# A nanobody against a DUF4124 domain-containing protein

The target was a DUF4124 domain-containing protein from an unclassified Hydrogenophaga.

Target sequence: MAGAAFAGVFKCKGPDGTVIFQDSACGPNTQSLQPAKADVGPAVNLSLPLAQRLKNPLDKRRLDAAIKISGMQMGLRKSLEHCQRNAPDQAAALQTLLNNWRSERASAISASERLIEKYLTMSERMDAFTKANEALSSIDLRASSDPAVNANNCKNAVTKIRTLLDTRYADVYAQVESGR

Starting nanobody, numbered sequentially rather than by an antibody scheme: QVQLQESGGGLVQAGGSLRLSCAASERTFSFYDMGWFRQGPGKEREFAAAINSSRGSTYYADSVKGRFTISRDNDKNTVYLQMNSLKPDDTAVYYCAADEFILRDSVEEPEEYRYWGQGTQVTVSS

Computed backbone of the complex, before any changes:
């Protein structure tokens, strides 16, 4: 019973972006998903200069999007942690936003992790994440000794993050999947 | 996507100075790594200078070190190339280039930059 169930499992993405696991083939309005390793193709030689690793322009665009997606997740976690500590009455909306974003974008997040692992050394990952964090300085909250300032900043953070997700980060999910 | 427009080129005598500007159309300009490349008559396009978005680190080709200075003004969405002590060998079309993400070891590689301006001519007479 258990072995047969594992053998028949399919990973499917619905038209609303929901990812489900089922024991039948994906339906006509769903997309069959492969493990994220299959998304990234063959391994690359990390001893080569990065320009030589990224000869395919689609891989460059996919990697750029992957770094942006990973940076957004780190930025959301950092903002949530700040608000849980410094303005807990205003943290629930950020927690809901982060949970919904992770659920909706699970495939893209997984692909991002694998692309970064495929193309970048550890040193290059640190450089990339530094750049990603600086791009998110508008949602990087600092503690104030005034609780009202902390509360207002955490309330405003939800709006700022939604705006970023709907504008600057709207296209990154397609980019990580295809390189558009 | 981002559109780039160079200006400030022209004719100058050897030993003179010019300041090139590259205006960007994107409001999130501060996220882009920026570079200047040049192509002299009958030559391949070559790296001149770059500026990193994350730390503001600057990079220069050996042929221009000490004479050229790259800088950026994020409030004006503009990157500059100040060119001093110009030589006839500096005669080229100068291109501004950008990408949302260029690693430190790739700043001199033109194929890492996705967005390009149309170029501005710099002519240095002897």
């Amino acid at each position: 019973m258990a072995g047969a169930a594992f053998a028949g499992v399919f990973k499917c993405k619905g038209p609303d972006g929901t990812v489900i696991f089922q024991d039948s083939a994906c339906g006509p309005n769903t997309q069959s998903l492969q493990p994220a390793k299959a998304d990234v193709g063959p391994a690359v030689n990390l001893s080569l200069p990065l320009a030589q690793r990224l000869k395919n322009p689609l891989d460059k665009r996919r990697l750029d999007a992957a770094i942006k997606i990973s940076g957004m997740q780190m930025g959301l976690r950092k903002s949530l942690e700040h608000c849980q500590r410094n303005a807990p009455d205003q943290a629930a909306a950020l927690q809901t936003l982060l949970n919904n974003w992770r659920s909706e974008r699970a495939s893209a997040i997984s692909a991002s992790e694998r692309l970064i692992e495929k193309y970048l050394t550890m040193s290059e990952r640190m450089d990339a994440f530094t750049k990603a964090n600086e791009a998110l300085s508008s949602i990087d909250l600092r503690a104030s000794s005034d609780p009202a300032v902390n509360a207002n900043n955490c309330k405003n953070a939800v709006t700022k993050i939604r705006t970023l997700l709907d504008t600057r980060y709207a296209d990154v999910y397609a980019q990580v999947e295809s390189g558009r | 996507q981002v559109q780039l427009q160079e200006s400030g080129g022209g004719l100058v005598q050897a030993g003179g100075s010019l300041r090139l500007s590259c205006a960007a159309s994107e409001r999130t300009f501060s996220f882009y790594d920026m570079g200047w490349f040049r192509q002299g008559p009958g030559k391949e396009r070559e790296f001149a200078a770059a500026i990193n978005s994350s730390r503001g680190s600057t990079y220069y080709a050996d042929s221009v070190k000490g004479r050229f200075t790259i800088s950026r003004d994020n409030d004006k969405n503009t990157v500059y190339l100040q060119m001093n002590s110009l030589k006839p060998d500096d005669t080229a079309v100068y291109y501004c280039a950008a990408d949302e993400f260029i690693l430190r070891d790739s700043v001199e590689e033109p194929e890492e930059y996705r967005y390009w301006g149309q170029g501005t001519q710099v002519t240095v007479s002897s």

Every structure and binding outcome described here was predicted by computation, and none was measured.

## The CDR2 and CDR3 loops

The first round made the edit Ser106→Arg in the binder's CDR3, and it was predicted to be deleterious. A small hydroxyl side chain gave way to a long, positively charged one. Neither version of the nanobody could be placed reliably on the target, so no contact explained the result, and the starting design remained the parent sequence.

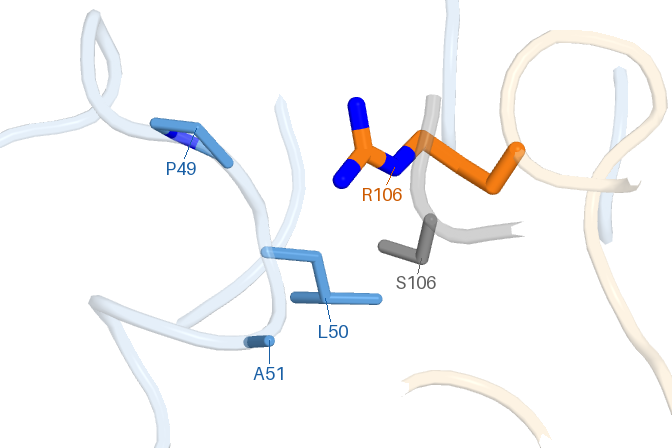
The binder's Ser106→Arg edit, with the old side chain in gray, the new one in orange, and target residues Pro49, Leu50 and Ala51 in blue. Dashes in these pictures mark polar contacts in a single prediction; a bond that most other predictions lack is treated as absent in the text.

Round two combined a CDR2 edit with a CDR3 edit, Ser54→His/Ile102→Asp, and the pair was predicted to be deleterious. It introduced an imidazole ring in one loop and exchanged a hydrocarbon side chain for a carboxylate in the other. The binding mode stayed uncertain, and this round could not separate their effects.

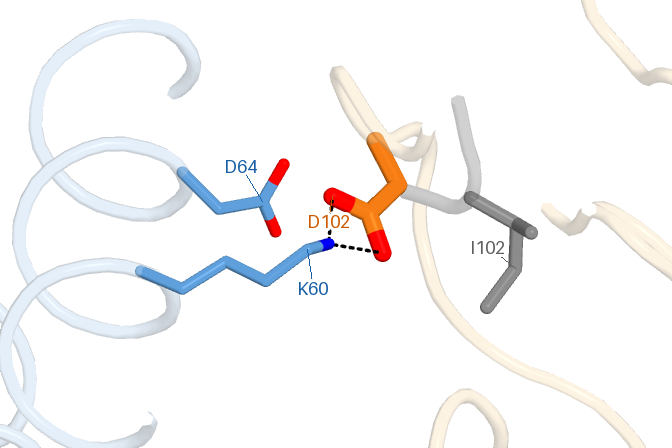
Ile102→Asp with target Lys60 and Asp64, the old binder superimposed on the new pose.

Made alone in round three, Ile102→Asp was also predicted to be deleterious. The aspartate was therefore unfavorable even without the histidine. Charged groups are costly to withdraw from water, but without a dependable model of the complex, that explanation remained a conjecture.

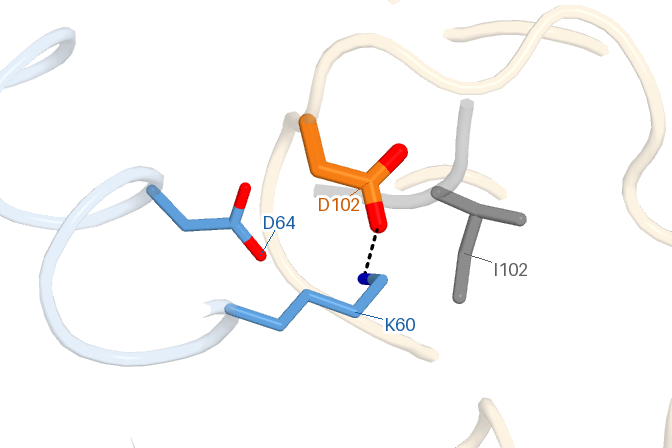
The single edit Ile102→Asp beside target Lys60 and Asp64, with the old binder overlaid on the new pose.

In round four, the prediction for Leu103→Tyr in CDR3 was deleterious. Tyrosine offered a broad aromatic face and a hydroxyl in place of a branched aliphatic group, yet the nanobody still had no well-defined position on the target.

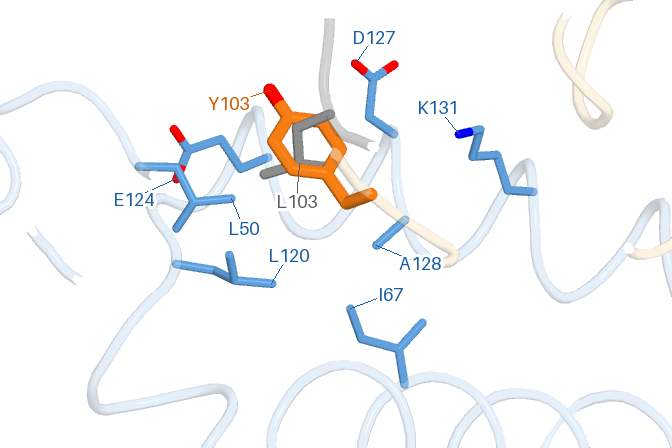
Leu103→Tyr among target residues including Leu50, Leu120, Glu124 and Asp127.

Asn52→Trp, the CDR2 edit of round five, was predicted to be deleterious as well. Replacing a small amide with a bulky indole added considerable nonpolar surface, but produced no trustworthy interface from which to read a cause.

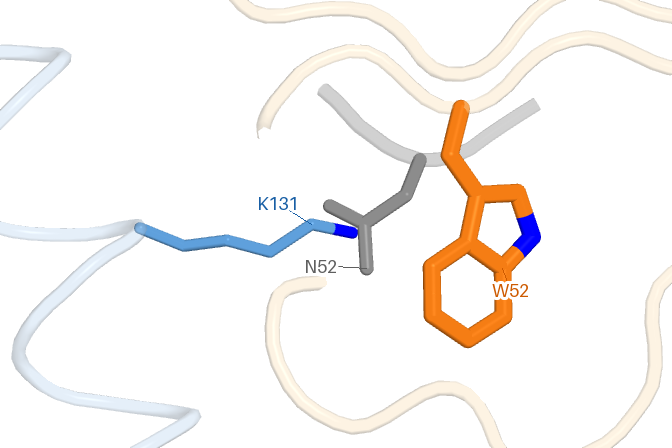
Asn52→Trp shown with target Lys131.

Round six tried Ser54→Thr in the same loop, with a deleterious predicted effect. Threonine kept the hydroxyl and added only a methyl branch. With both complexes poorly defined, the cost of so conservative an edit went unexplained.

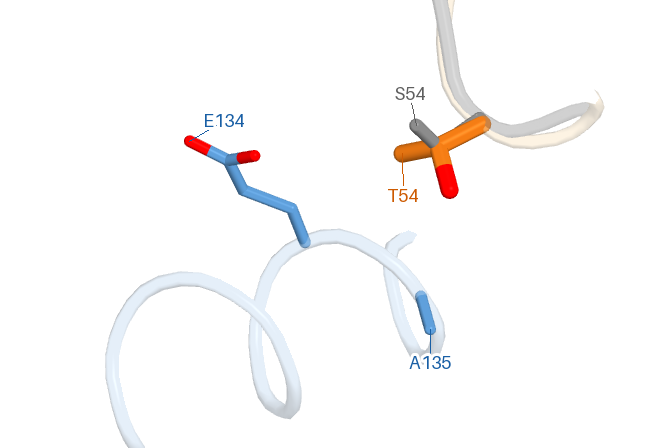
Ser54→Thr with target Glu134 and Ala135, the old binder superimposed on the new pose.

The seventh round, Arg55→Tyr/Leu103→Met, was predicted to be deleterious. CDR2 traded a positive charge for an aromatic ring, while CDR3 received a more flexible hydrophobic side chain. No reliable binding geometry emerged, and neither edit could be blamed individually.

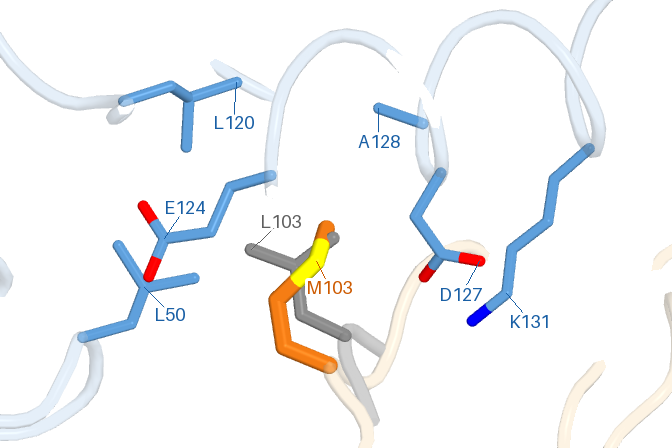
Leu103→Met among target residues including Leu50, Leu120, Glu124 and Ala128.

In round eight, Glu100→Ile in CDR3 was predicted to be deleterious. Removing this negative charge in favor of a branched hydrocarbon was not enough to settle the nanobody on the target, and the parent sequence kept its glutamate.

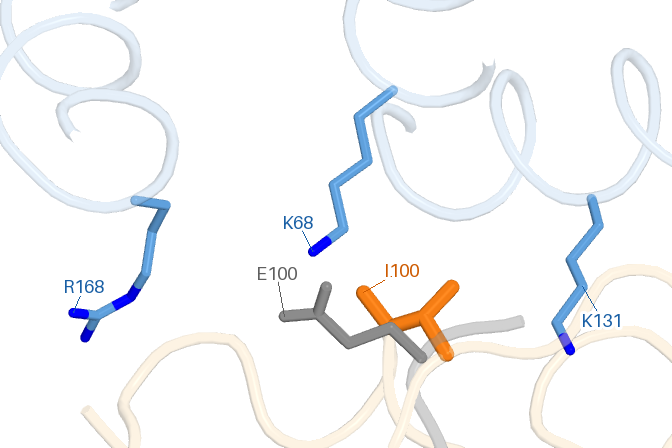
Glu100→Ile with target Lys68, Lys131 and Arg168.

## Position 31 of CDR1

Round nine introduced Phe31→Ser into the binder, an edit predicted to be deleterious. It replaced a large aromatic side chain with a small polar one. The models were too uncertain to show whether the ring had served the interface or the loop's own structure.

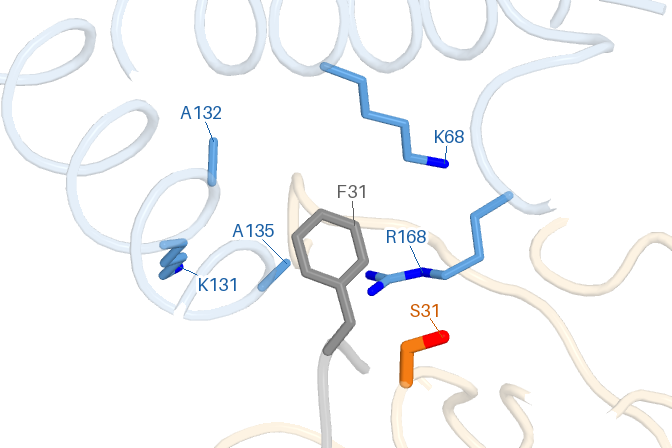
Phe31→Ser with target residues including Lys131, Ala135 and Arg168.

Phe31→Ile followed in round ten and was likewise predicted to be deleterious. Isoleucine preserved hydrophobic character, so the two rounds together suggested that the size or flat shape of phenylalanine mattered. There were still no dependable contacts to support that inference.

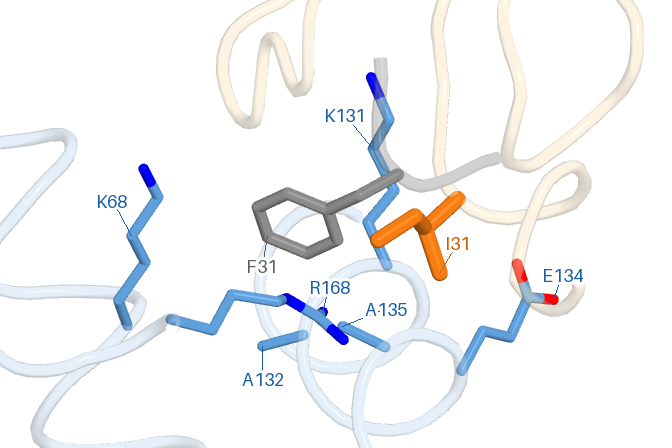
Phe31→Ile with target residues including Lys131, Glu134, Ala135 and Arg168.

## The flanks of CDR3 and neighboring CDR1

For Phe101→His/Ser106→Pro in round eleven, the predicted effect was deleterious. These CDR3 edits made one ring smaller and more polar and constrained the backbone farther along the loop. The nanobody's placement remained unresolved, as did each edit's contribution, and the starting design was still the parent sequence.

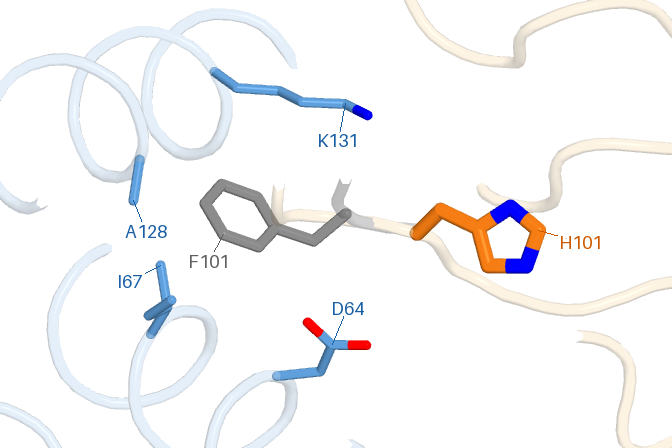
Phe101→His with target Asp64, Ile67, Ala128 and Lys131.

Round twelve made Glu100→Phe/Glu112→Leu, both in CDR3, and the pair was predicted to be strongly beneficial. Where the parent sequence had lacked a defined binding mode, the variant had one. Binder Phe100 lay against the target's helical residues Asp64, Ile67, Lys68 and Lys131, and its backbone formed a hydrogen bond with Lys131. Binder Leu112 rested on target Ala51.

Although lysine ends in a charge, its stalk is hydrocarbon, so these target lysines and Ile67 plausibly offered a nonpolar seat for the ring. Since isoleucine alone at binder position 100 had been unfavorable, the gain could have required the aromatic shape, Leu112, or both. The two edits passed together into the new parent sequence.

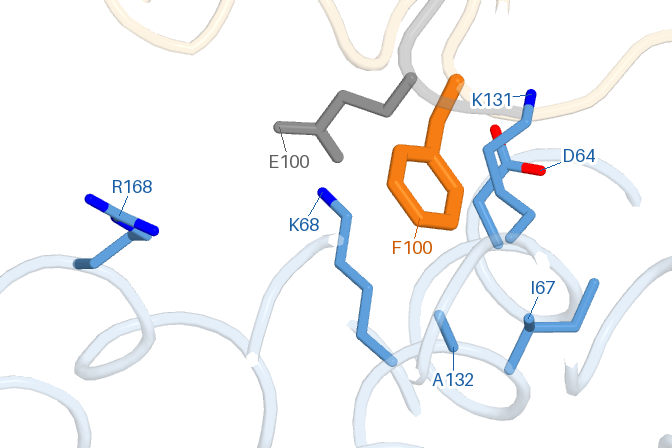
Glu100→Phe with target residues including Asp64, Ile67, Lys68 and Lys131.

Asp33→Gly/Leu112→Gly, in round thirteen, was predicted to be strongly deleterious. In the parent sequence, Asp33 of CDR1 formed a salt bridge with target Lys131, and Leu112 contacted target Ala51. With both side chains removed, the nanobody could no longer be placed with confidence. Lost charge pairing, lost packing or the flexibility of glycine could each have contributed, and neither edit was kept.

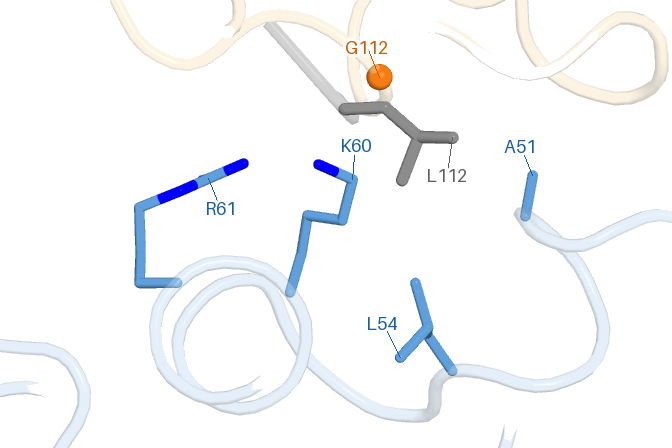
Leu112→Gly with target Ala51, Leu54, Lys60 and Arg61, the variant superimposed on the earlier design's pose.

## The margins of the interface

In round fourteen, Arg104→Ser in CDR3 was predicted to be beneficial. Neither the arginine nor the serine touched the target consistently, so direct contacts did not explain the gain. A smaller, uncharged residue may have suited the conformation of the loop. Ser104 joined the parent sequence.

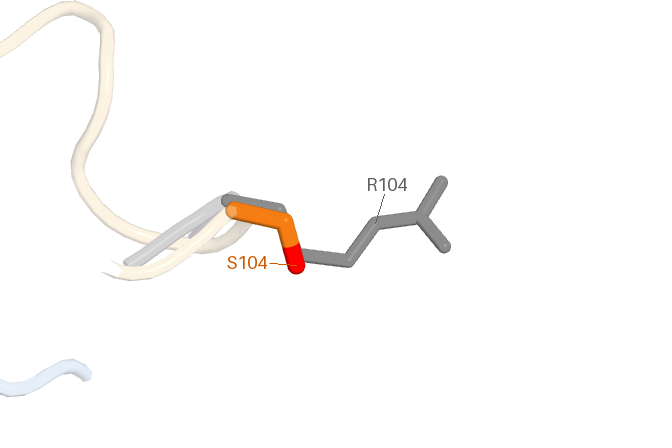
Arg104→Ser, with no target residue near enough to be drawn.

Round fifteen placed Ser30→Phe in CDR1, and the prediction was strongly deleterious. Neither side chain had a lasting contact with the target, while elsewhere binder Phe100 lost its packing against target Ala135. That change hardly explained so large an effect, although a bulky ring with no partner might have disturbed the loop. Ser30 was retained.

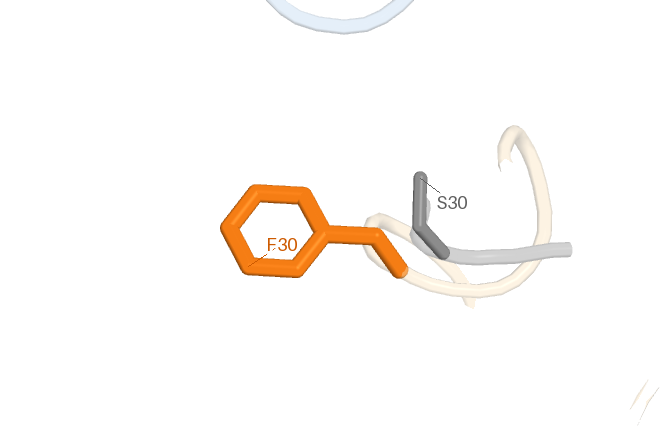
Ser30→Phe, with no target residue close enough to appear.

## The surface around target Leu50

Leu103→Pro, the CDR3 edit of round sixteen, was predicted to be strongly beneficial. Proline packed against target Leu50 and Glu124, just as leucine had, and the differences appeared elsewhere. Binder Ser104 gained hydrogen bonds to target Asp127 through its backbone and side chain, and the backbone of binder Ser54 bonded to target Glu134. In exchange, binder Phe100 and Asp105 lost their packing on target Ala135 and Pro49, respectively, and binder Ser106 lost its hydrogen bond to the backbone of target Leu50.

Proline restricts backbone rotation, and it may have held CDR3 in a shape that presented Ser104 to the target helix. Tyrosine and methionine, tried here earlier, offered no such constraint, though both were tested in a different parent sequence and methionine only in a pair. Pro103 was carried forward.

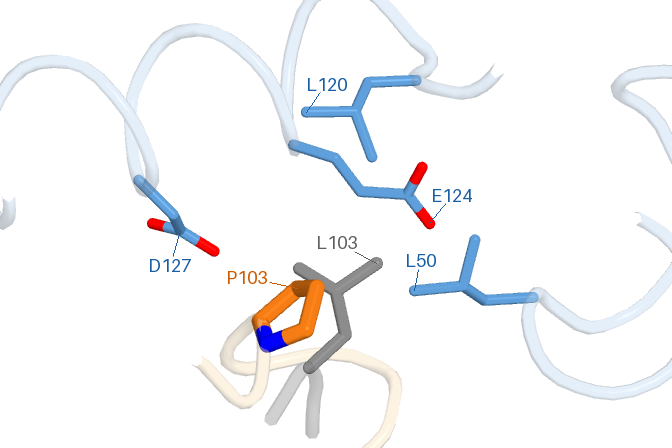
Leu103→Pro with target Leu50, Leu120, Glu124 and Asp127.

In round seventeen, Glu109→Trp in CDR3 was predicted to be deleterious. The glutamate had leaned on target Pro49 and formed a hydrogen bond with the backbone of target Ala51. Tryptophan spread across target Pro49, Ala51 and Gln52 but gave up that bond. Elsewhere, binder Thr28 and Phe100 gained packing on target Arg168 and Ala135, respectively, while binder Phe101 lost its contact with target Lys131. The backbone hydrogen bonds from binder Ser54 and Ser104 also disappeared. The added packing apparently did not repay these losses, and Glu109 stayed.

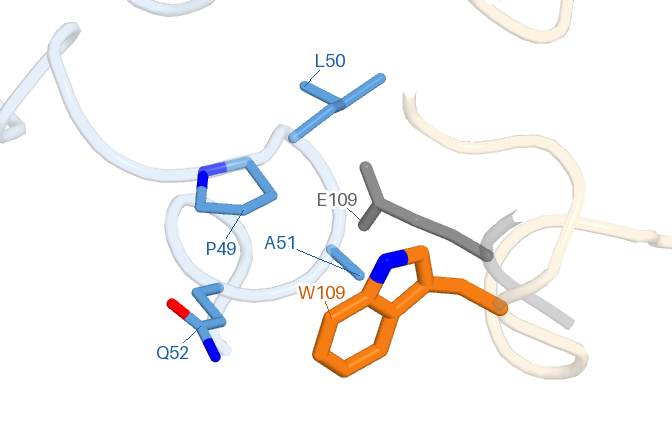
Glu109→Trp with target Pro49, Leu50, Ala51 and Gln52.

## The interface as a whole

The best design came from round sixteen and carried Glu100→Phe/Leu103→Pro/Arg104→Ser/Glu112→Leu. Together, these edits were predicted to be strongly beneficial relative to the starting nanobody, and the interface was modelled with confidence.

Final sequence: QVQLQESGGGLVQAGGSLRLSCAASERTFSFYDMGWFRQGPGKEREFAAAINSSRGSTYYADSVKGRFTISRDNDKNTVYLQMNSLKPDDTAVYYCAADFFIPSDSVEEPELYRYWGQGTQVTVSS

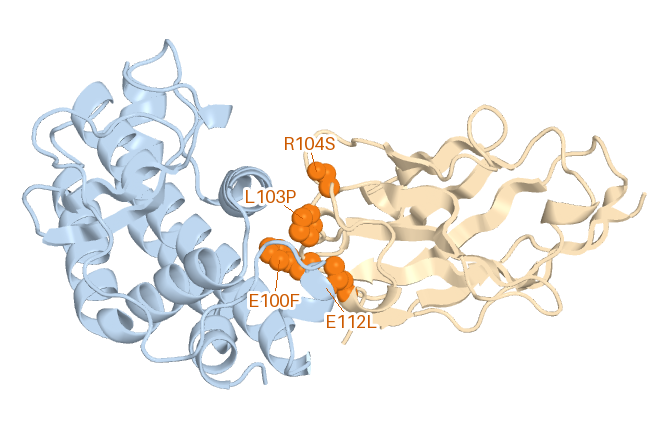
The final complex, with the target in pale blue, the binder in pale orange, and the side chains that differ from the start as orange spheres.

Against this target, the predictions favored a CDR3 with nonpolar side chains laid across the helices. Binder Phe100 and Phe101 shared target Ile67 and Lys131, with Phe101 also reaching Leu120, Asp127 and Ala128, while binder Leu112 covered target Leu50, Ala51 and Lys60. A rigid proline at binder position 103, followed by a small hydrogen-bonding serine at 104, suited the surface around target Glu124 and Asp127. In CDR1, the aromatic Phe31 lay against target Glu134, Ala135 and Arg168.

Around this packing, the favored design kept matched polar groups. The binder's acidic Asp33 and Asp99 paired with target Lys131 and Lys60, respectively, its Ser53 and Ser54 bonded to target Glu134, and its Glu109 bonded to the backbone of target Ala51. Like charges remained close where binder Asp99, Asp105 and Arg114 met target Asp64, Glu124 and Arg61, but no round tested relieving them.

The predictions argued against bulky aromatics at binder positions 30 and 109, and against stripping Asp33 and Leu112 together. With less structural support, they also favored keeping Phe31, Asn52, Ser54, Ile102 and Ser106. Added hydrophobic surface appeared useful where it met a partner on the target and left the surrounding hydrogen bonds intact.